Side-chain changes in a minibinder against maltose alpha-D-glucosyltransferase

Target, from the maltose alpha-D-glucosyltransferase of Actinomycetes: MSSPASLLHWTRRMIEIRKQNPAFGLGSYTELPSSNPAVLAFLREYGDDLVLCVHNFSRFAQPTELDLRAYHARHPVELIGGVRFPAIGELPYLLTLAGHGFYWFRLRKEAQ

Starting binder, 81 residues: MDPKLYVEAFRNLAKAGVAADEAYDIVVYFIILAPGFDEKDIEYGEKVIEILSDPETSKEKMEKTIKEAQEDLNELRKLNQ

Backbone model:
């Protein structure tokens, strides 16, 4: 875990990202089932904007498998780095999160 | 602390009507941000999470604890501006 100054910077960054993405403030909330009790996953939807949030509350790396079949052919793109993840298909969507790690994904339609 | 208690605290905040963004900030504050503080802050945060995650917590105590956590988070944000 980083220094207190790094934590403060990270917190500011998270707030800034949420302000740029209306699904966080105005969107619906739907929890996704998780077989891993340390990992929380949920969706926020506002109009065409669909955000998937996955949070690992353990200090150790943790896996989760998510049923995202309703969003087949979309691909997750991280809100914080822009990294594009593999497209969602019919199989359970596997994610591994670092200790205390999280992902905030926009689920984009193909070619976005 | 058992990581599922943070998940249950988040769920109970949501059930109490706390918006998901704020519920997330409260839990993350007590798990990620607060450990950069002294031991008393860590102990306080763990007590808050214990109360928020406990299914036996009364509605009255839950509401009081949520309000106190919200106030603490807001005060920290003011110090960091």
């Amino acid at each position: 875990m980083s220094s207190p100054a790094s934590l403060l910077h990270w917190t500011r960054r998270m707030i800034e990202i949420r302000k740029q993405n209306p699904a966080f403030g105005l969107g619906s909330y739907t929890e996704l089932p998780s077989s891993n009790p340390a990992v929380l996953a949920f969706l926020r939807e506002y109009g065409d904007d669909l955000v998937l949030c996955v949070h690992n509350f353990s200090r150790f790396a943790q896996p989760t498998e998510l049923d995202l079949r309703a969003y087949h052919a979309r691909h997750p793109v991280e809100l914080i780095g822009g990294v594009r993840f593999p497209a969602i298909g019919e199989l359970p969507y596997l994610l591994t999160l670092a200790g205390h790690g999280f992902y905030w994904f926009r689920l984009r339609k193909e070619a976005q | 602390m058992d990581p599922k208690l943070y998940v249950e605290a988040f769920r109970n905040l949501a059930k109490a009507g706390v918006a998901a963004d704020e519920a997330y900030d409260i839990v993350v504050y007590f798990i990620i941000l607060a450990p950069g503080f002294d031991e008393k802050d860590i102990e306080y945060g763990e007590k808050v999470i214990e109360i928020l995650s406990d299914p036996e917590t009364s509605k009255e105590k839950m509401e009081k604890t949520i309000k106190e956590a919200q106030e603490d988070l807001n005060e920290l944000r003011k110090l960091n501006q």

The site has two parts. Binder helix 1 lies across target strands bearing Tyr29, Glu31, Leu40 and Phe42, while binder helix 2 reaches a helical stretch bearing target Leu7, Thr11, Met14 and Arg18. Both binder helices touch Phe57 in a target loop.

All structures and shifts in binding are computed, not measured. Each mutant is made from and compared with the baseline, the best design up to that point.

(1) Changing binder Asp21 to Leu, in helix 2, sends computed binding down. The aspartate forms a salt bridge with target Arg44, hydrogen-bonds to the backbone of Gly25 and lies against Arg18 and Phe24. Leucine is similar in size but can make neither polar interaction, which probably explains the loss. The mutant cannot be placed reliably on the target and is dropped.

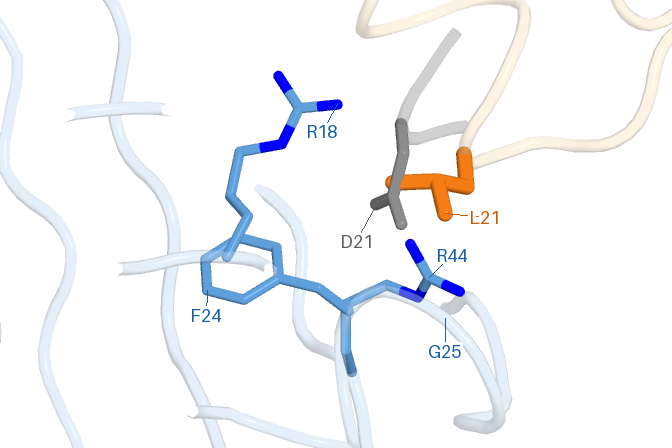
Binder Asp21 to Leu, with the old side chain in gray, the new one in orange, and target Arg18, Phe24, Gly25 and Arg44 in blue. Throughout, dashed lines are the polar contacts of just the one model drawn; the description keeps to bonds found in a majority of the models.

(2) With binder Ala20 to Gly and Asn80 to Trp, computed binding goes down. Ala20, in helix 2, rests on target Tyr29, and Asn80, in helix 4, only grazes target Arg12. Glycine removes a methyl group and tends to loosen helices, while tryptophan adds considerable bulk. Either could be responsible, as the mutant's position is uncertain. Neither is kept.

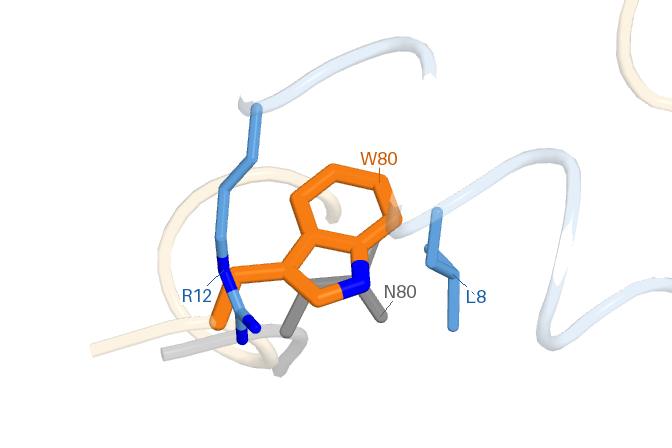
Binder Asn80 to Trp near target Leu8 and Arg12, with the mutant laid onto the baseline pose.

(3) Binder Asp21 to Ala and Tyr24 to Phe together lower computed binding. Alanine lacks the charge that pairs with target Arg44, and phenylalanine lacks the hydroxyl of a ring that sits against target Met14 and His55. The result fits a need for an acid at position 21, but no dependable model of the complex emerges and the two effects cannot be separated. The baseline stands.

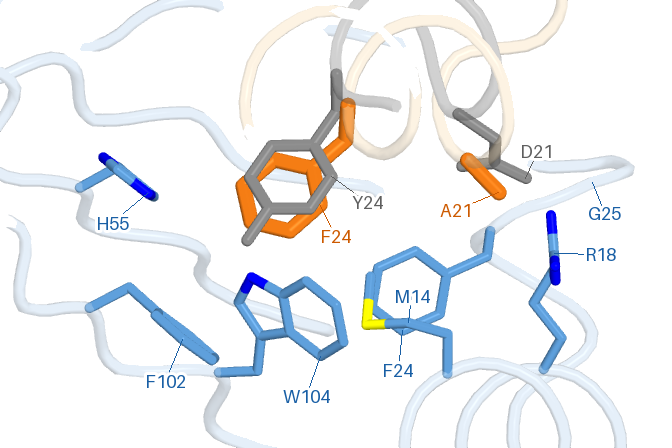
Binder Tyr24 to Phe and Asp21 to Ala, with target Met14, Arg18, Phe24, Gly25, His55, Phe102 and Trp104.

(4) When binder Asp25 goes to Pro and Val27 to Phe, computed binding falls. In the baseline, Asp25 pairs with target Arg18 and Val27 touches target Phe57. Proline removes the charge and may distort helix 2, and phenylalanine may be too large for the valine's space. The new contacts are unresolved, and both changes are discarded.

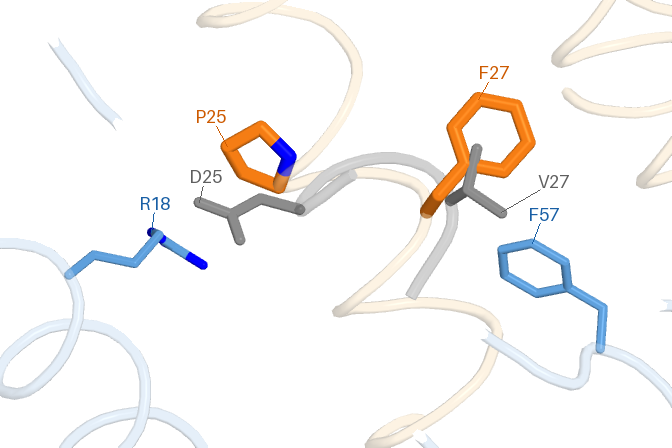
Binder Asp25 to Pro and Val27 to Phe, superimposed on the baseline pose beside target Arg18 and Phe57.

(5) Binder Tyr24 to Ala with Ile31 to Met brings computed binding down. Alanine removes the ring that meets target Met14 and His55, and methionine puts a flexible, still hydrophobic chain where isoleucine meets target Phe57 and His100. Lost aromatic packing is a plausible cause, though it is not isolated and the mutant has no trustworthy placement. The baseline is unchanged.

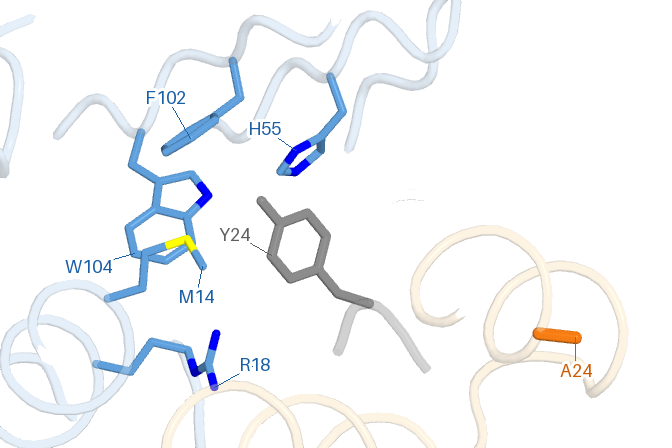
Binder Tyr24 to Ala, laid onto the baseline pose among target Met14, Arg18, His55, Phe102 and Trp104.

(6) For binder Phe10 to Trp and Asp25 to Trp, computed binding goes down. Phe10, in helix 1, fits against target Tyr29, Leu40 and Phe42, where a larger ring may be crowded. Tryptophan at position 25 cannot maintain the salt bridge to target Arg18. How this mutant would sit is unclear, and it is set aside.

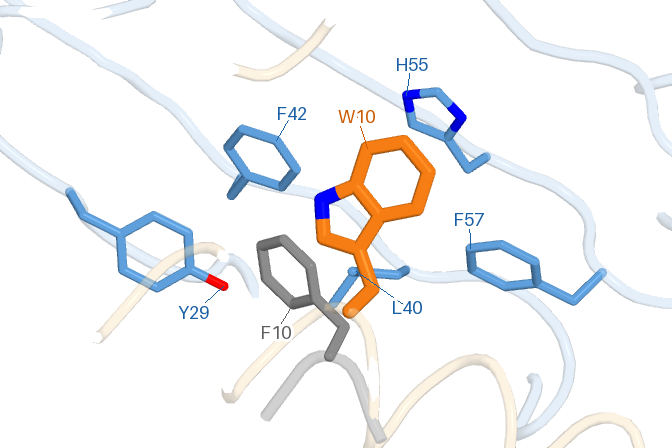
Binder Phe10 to Trp, with target Tyr29, Leu40, Phe42, His55 and Phe57.

(7) With binder Ala20 to Val and Ile31 to Asn, computed binding goes up sharply. Valine keeps the alanine's contact with target Tyr29. Asparagine still lies against target Phe57, but also hydrogen-bonds to that residue's backbone and to target His100, suggesting that these loops suit a polar neighbor. Elsewhere, binder Asp21 gains a salt bridge and a backbone hydrogen bond with target Arg18, binder Tyr24 reaches target Trp10, and binder Val7 leaves target Ala38. This mutant alone cannot divide the credit between the changes, and both enter the baseline.

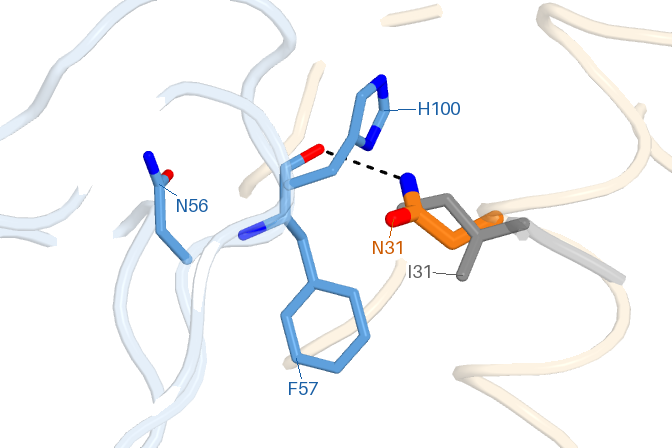
Binder Ile31 to Asn, with target Asn56, Phe57 and His100.

(8) Changing binder Phe37 to Glu leaves computed binding about the same. The phenylalanine, in the loop after helix 2, touches target Ser3 and Pro4, whereas glutamate finds no lasting partner. That packing at the start of the target chain appears to contribute little. The change is not adopted.

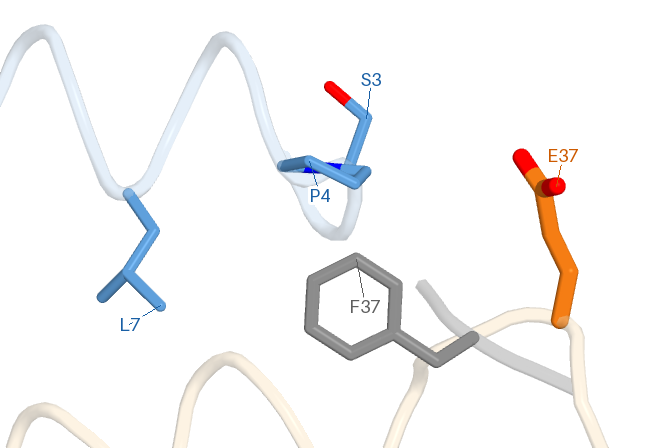
Binder Phe37 to Glu, with target Ser3, Pro4 and Leu7.

(9) Binder Ala14 to Leu, Phe37 to Asn and Asn80 to Leu together raise computed binding. Leu14 extends from helix 1 to target Tyr29, where alanine makes no steady contact. Asn37 gives up the contacts that look dispensable in mutant 8. In the baseline, binder Asn80 lies along target Leu8, Thr11 and Arg12 and hydrogen-bonds to the arginine; leucine keeps the packing without the bond. Binder Ile32 also gains target Trp10. Wider hydrophobic coverage may explain the rise, although no single change is isolated. All three are carried forward.

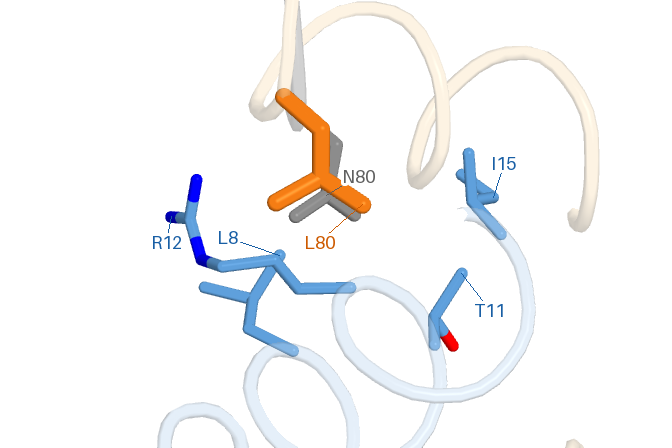
Binder Asn80 to Leu, with target Leu8, Thr11, Arg12 and Ile15.

(10) On changing binder Pro35 to Ala, computed binding goes up. The proline, at the end of helix 2, has no persistent contact with the target. Alanine settles against target His100, and nearby binder Ile32 picks up target Ser6. Alanine restores a backbone amide hydrogen and favors a helix, so this turn may fit the target more closely. The mutant becomes the baseline.

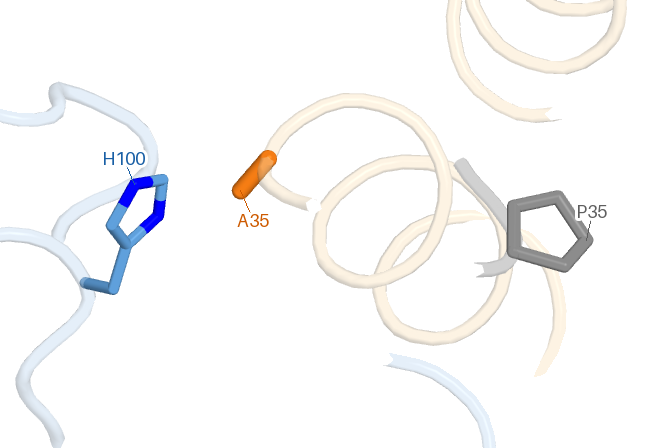
Binder Pro35 to Ala beside target His100, with the old binder laid onto the new pose.

(11) Binder Val7 to Ser and Tyr29 to Phe make little difference to computed binding. Valine in helix 1 rests on target Leu40 and Phe57, while serine only brushes these and target Pro37 and Val39. Binder Val28 also loses target Phe57. Either ring at binder position 29 meets target Leu7, so that hydroxyl seems unnecessary. The contacts do not explain why the thinner packing is tolerated. Neither change is retained.

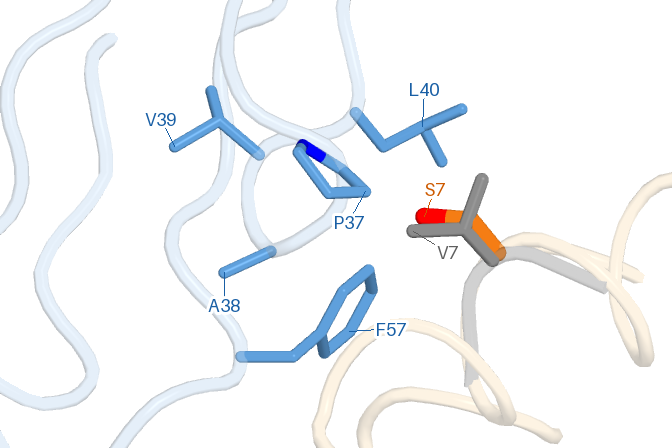
Binder Val7 to Ser, with target Pro37, Ala38, Val39, Leu40 and Phe57.

(12) Returning binder Val20 to Ala leaves computed binding level. Alanine still touches target Tyr29 but no longer Arg44, and binder Asp25 loses target Trp10. Since valine adds little in this background, the large rise in mutant 7 probably comes mainly from Ile31 to Asn. Val20 stays in the baseline.

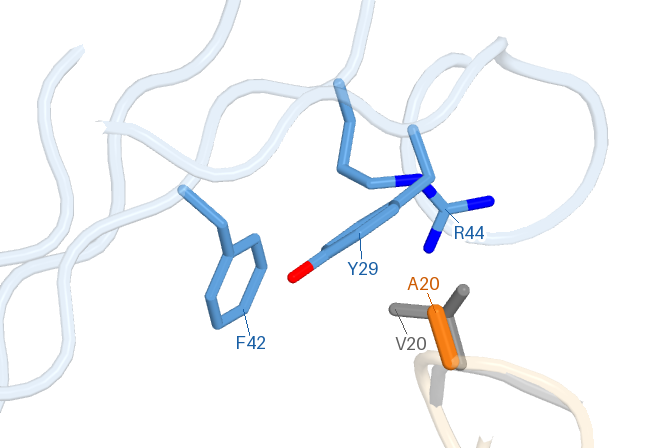
Binder Val20 to Ala, with target Tyr29, Phe42 and Arg44.

(13) With binder Phe10 to Met, Tyr24 to Met and Ile32 to Val, computed binding drops. Position 10 loses target Phe42. Position 24 still touches target Phe42 and His55, but loses Trp10, Met14 and its hydrogen bonds to His55 and Trp104. Position 32 keeps only target Leu7, giving up Ser6, Trp10 and a backbone hydrogen bond with Ser3. Binder Asp25 and Val28 also part from target Trp10, and binder Asp21 loses its backbone bond to target Arg18. These slimmer side chains seem to fill the site less well, though their separate costs are unknown. None is kept.

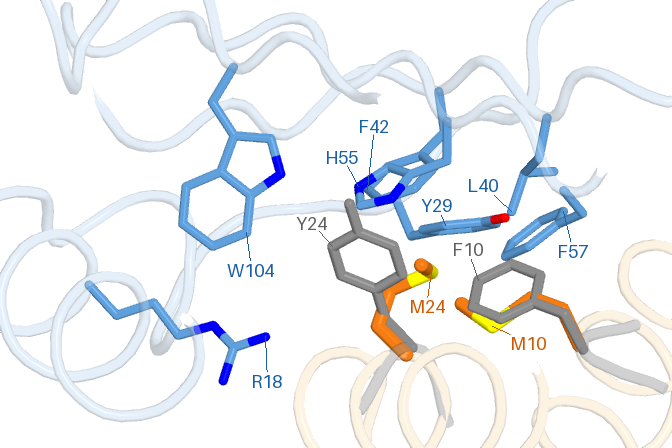
Binder Tyr24 to Met and Phe10 to Met, with target Arg18, Tyr29, Leu40, Phe42, His55, Phe57 and Trp104.

(14) After binder Pro3 to Asp, Arg11 to Asn and Leu80 to Ile, computed binding is essentially unchanged. Asp3 trades contact with target Ala38 for a hydrogen bond to Ser58, Asn11 forfeits the salt bridge to target Glu31, and Ile80 adds target Ile15. Packing also shifts elsewhere, with binder Val20 gaining target Phe42 and binder Leu79 losing target Leu8, for example. The effects may cancel or may each be small. The baseline holds.

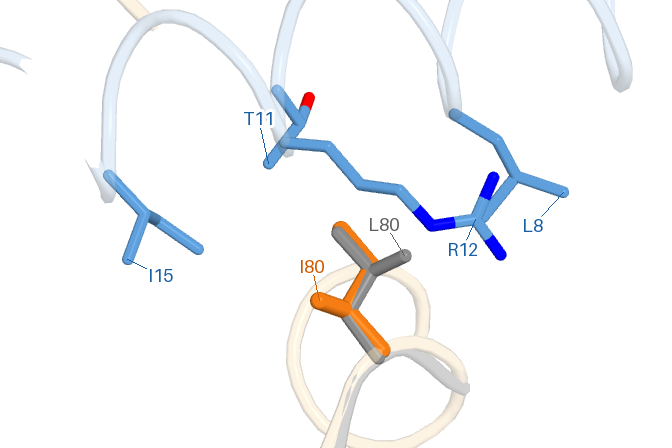
Binder Leu80 to Ile, with target Leu8, Thr11, Arg12 and Ile15.

(15) Binder Phe10 to Tyr keeps computed binding about where it is. The ring stays on target Tyr29 and Leu40 and adds a hydrogen bond to the former, but loses Phe42. Binder Asp21 also loses target Phe24. This patch appears to accept either six-membered ring, with no net benefit from the hydroxyl. Phenylalanine is retained.

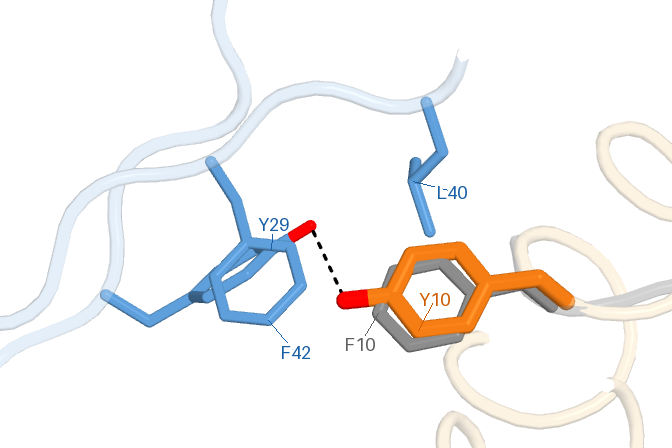
Binder Phe10 to Tyr, with target Tyr29, Leu40 and Phe42.

(16) With binder Asn31 to Ser and Gln70 to Arg, computed binding holds steady. Serine touches target Phe57 but lacks the asparagine's hydrogen bonds. Position 70, in helix 4, has no regular target contact in either form, while binder Arg77 is no longer close to the like-charged target Arg18. Unless that relief masks a loss, the hydrogen bonds are not essential, and the advantage over isoleucine may lie in having a smaller, polar side chain. Neither change is carried forward.

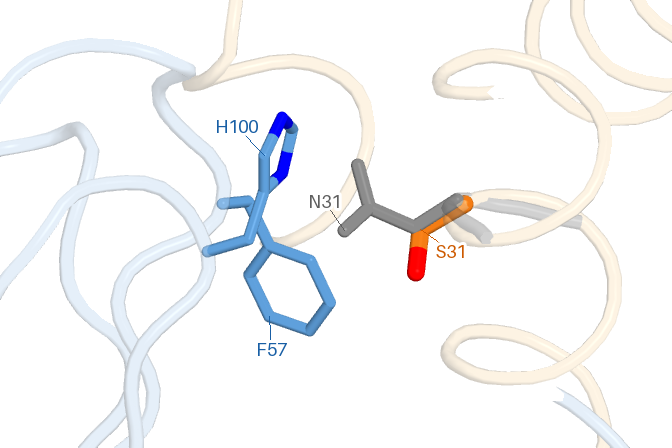
Binder Asn31 to Ser, with target Phe57 and His100.

(17) Binder Leu76 to Ile and Arg77 to Glu, both in helix 4, produce no clear shift in computed binding. Isoleucine keeps target Leu7 and Thr11 but loses Leu8. Glutamate removes the positive charge near target Arg18, yet forms no salt bridge and only skims target Thr11 and Ile15. Reduced repulsion may offset the lost packing, or neither may matter much. The baseline remains.

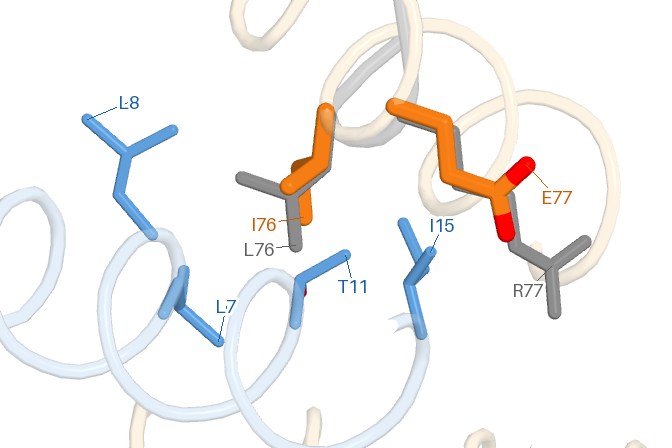
Binder Leu76 to Ile and Arg77 to Glu, with target Leu7, Leu8, Thr11 and Ile15.

The best design overall is mutant 10, which carries Ala14 to Leu, Ala20 to Val, Ile31 to Asn, Pro35 to Ala, Phe37 to Asn and Asn80 to Leu. Its computed binding is far above that of the start, and its interface is predicted with confidence.

Final binder: MDPKLYVEAFRNLLKAGVAVDEAYDIVVYFNILAAGNDEKDIEYGEKVIEILSDPETSKEKMEKTIKEAQEDLNELRKLLQ

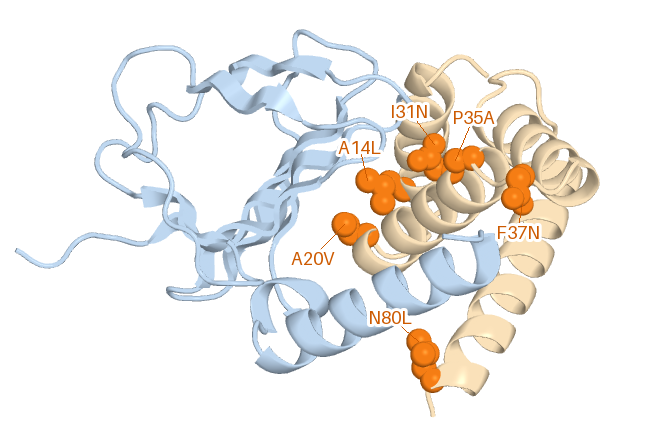
The whole final complex, with the target in pale blue, the binder in pale orange and the side chains that differ from the start as orange spheres.

Against this target, the predictions favor an interface centered on binder helix 2. They prefer a small polar residue, Asn or Ser, at position 31 beside target Phe57 and His100, and Ala over Pro at position 35. They favor Asp21 facing target Arg18 and Arg44. Less directly, since the evidence comes from combined changes, they support binder Asp25 for target Arg18, Tyr24 for packing and hydrogen bonds around target His55, and Ile32 against target Leu7 and Trp10.

On the flanks, the favored designs place Phe or Tyr at binder position 10 on the target strands, Leu14 against target Tyr29, and Leu or Ile at positions 76 and 80 along the target helix. Binder positions 3, 7, 11, 37, 70 and 77 tolerate the alternatives tried, and position 20 accepts Ala or Val. The predictions argue against a hydrophobic residue at position 21 and probably at 31. They also disfavor combinations that remove the rings at positions 10 and 24, put Gly or Pro into helix 2, or introduce Trp at the interface.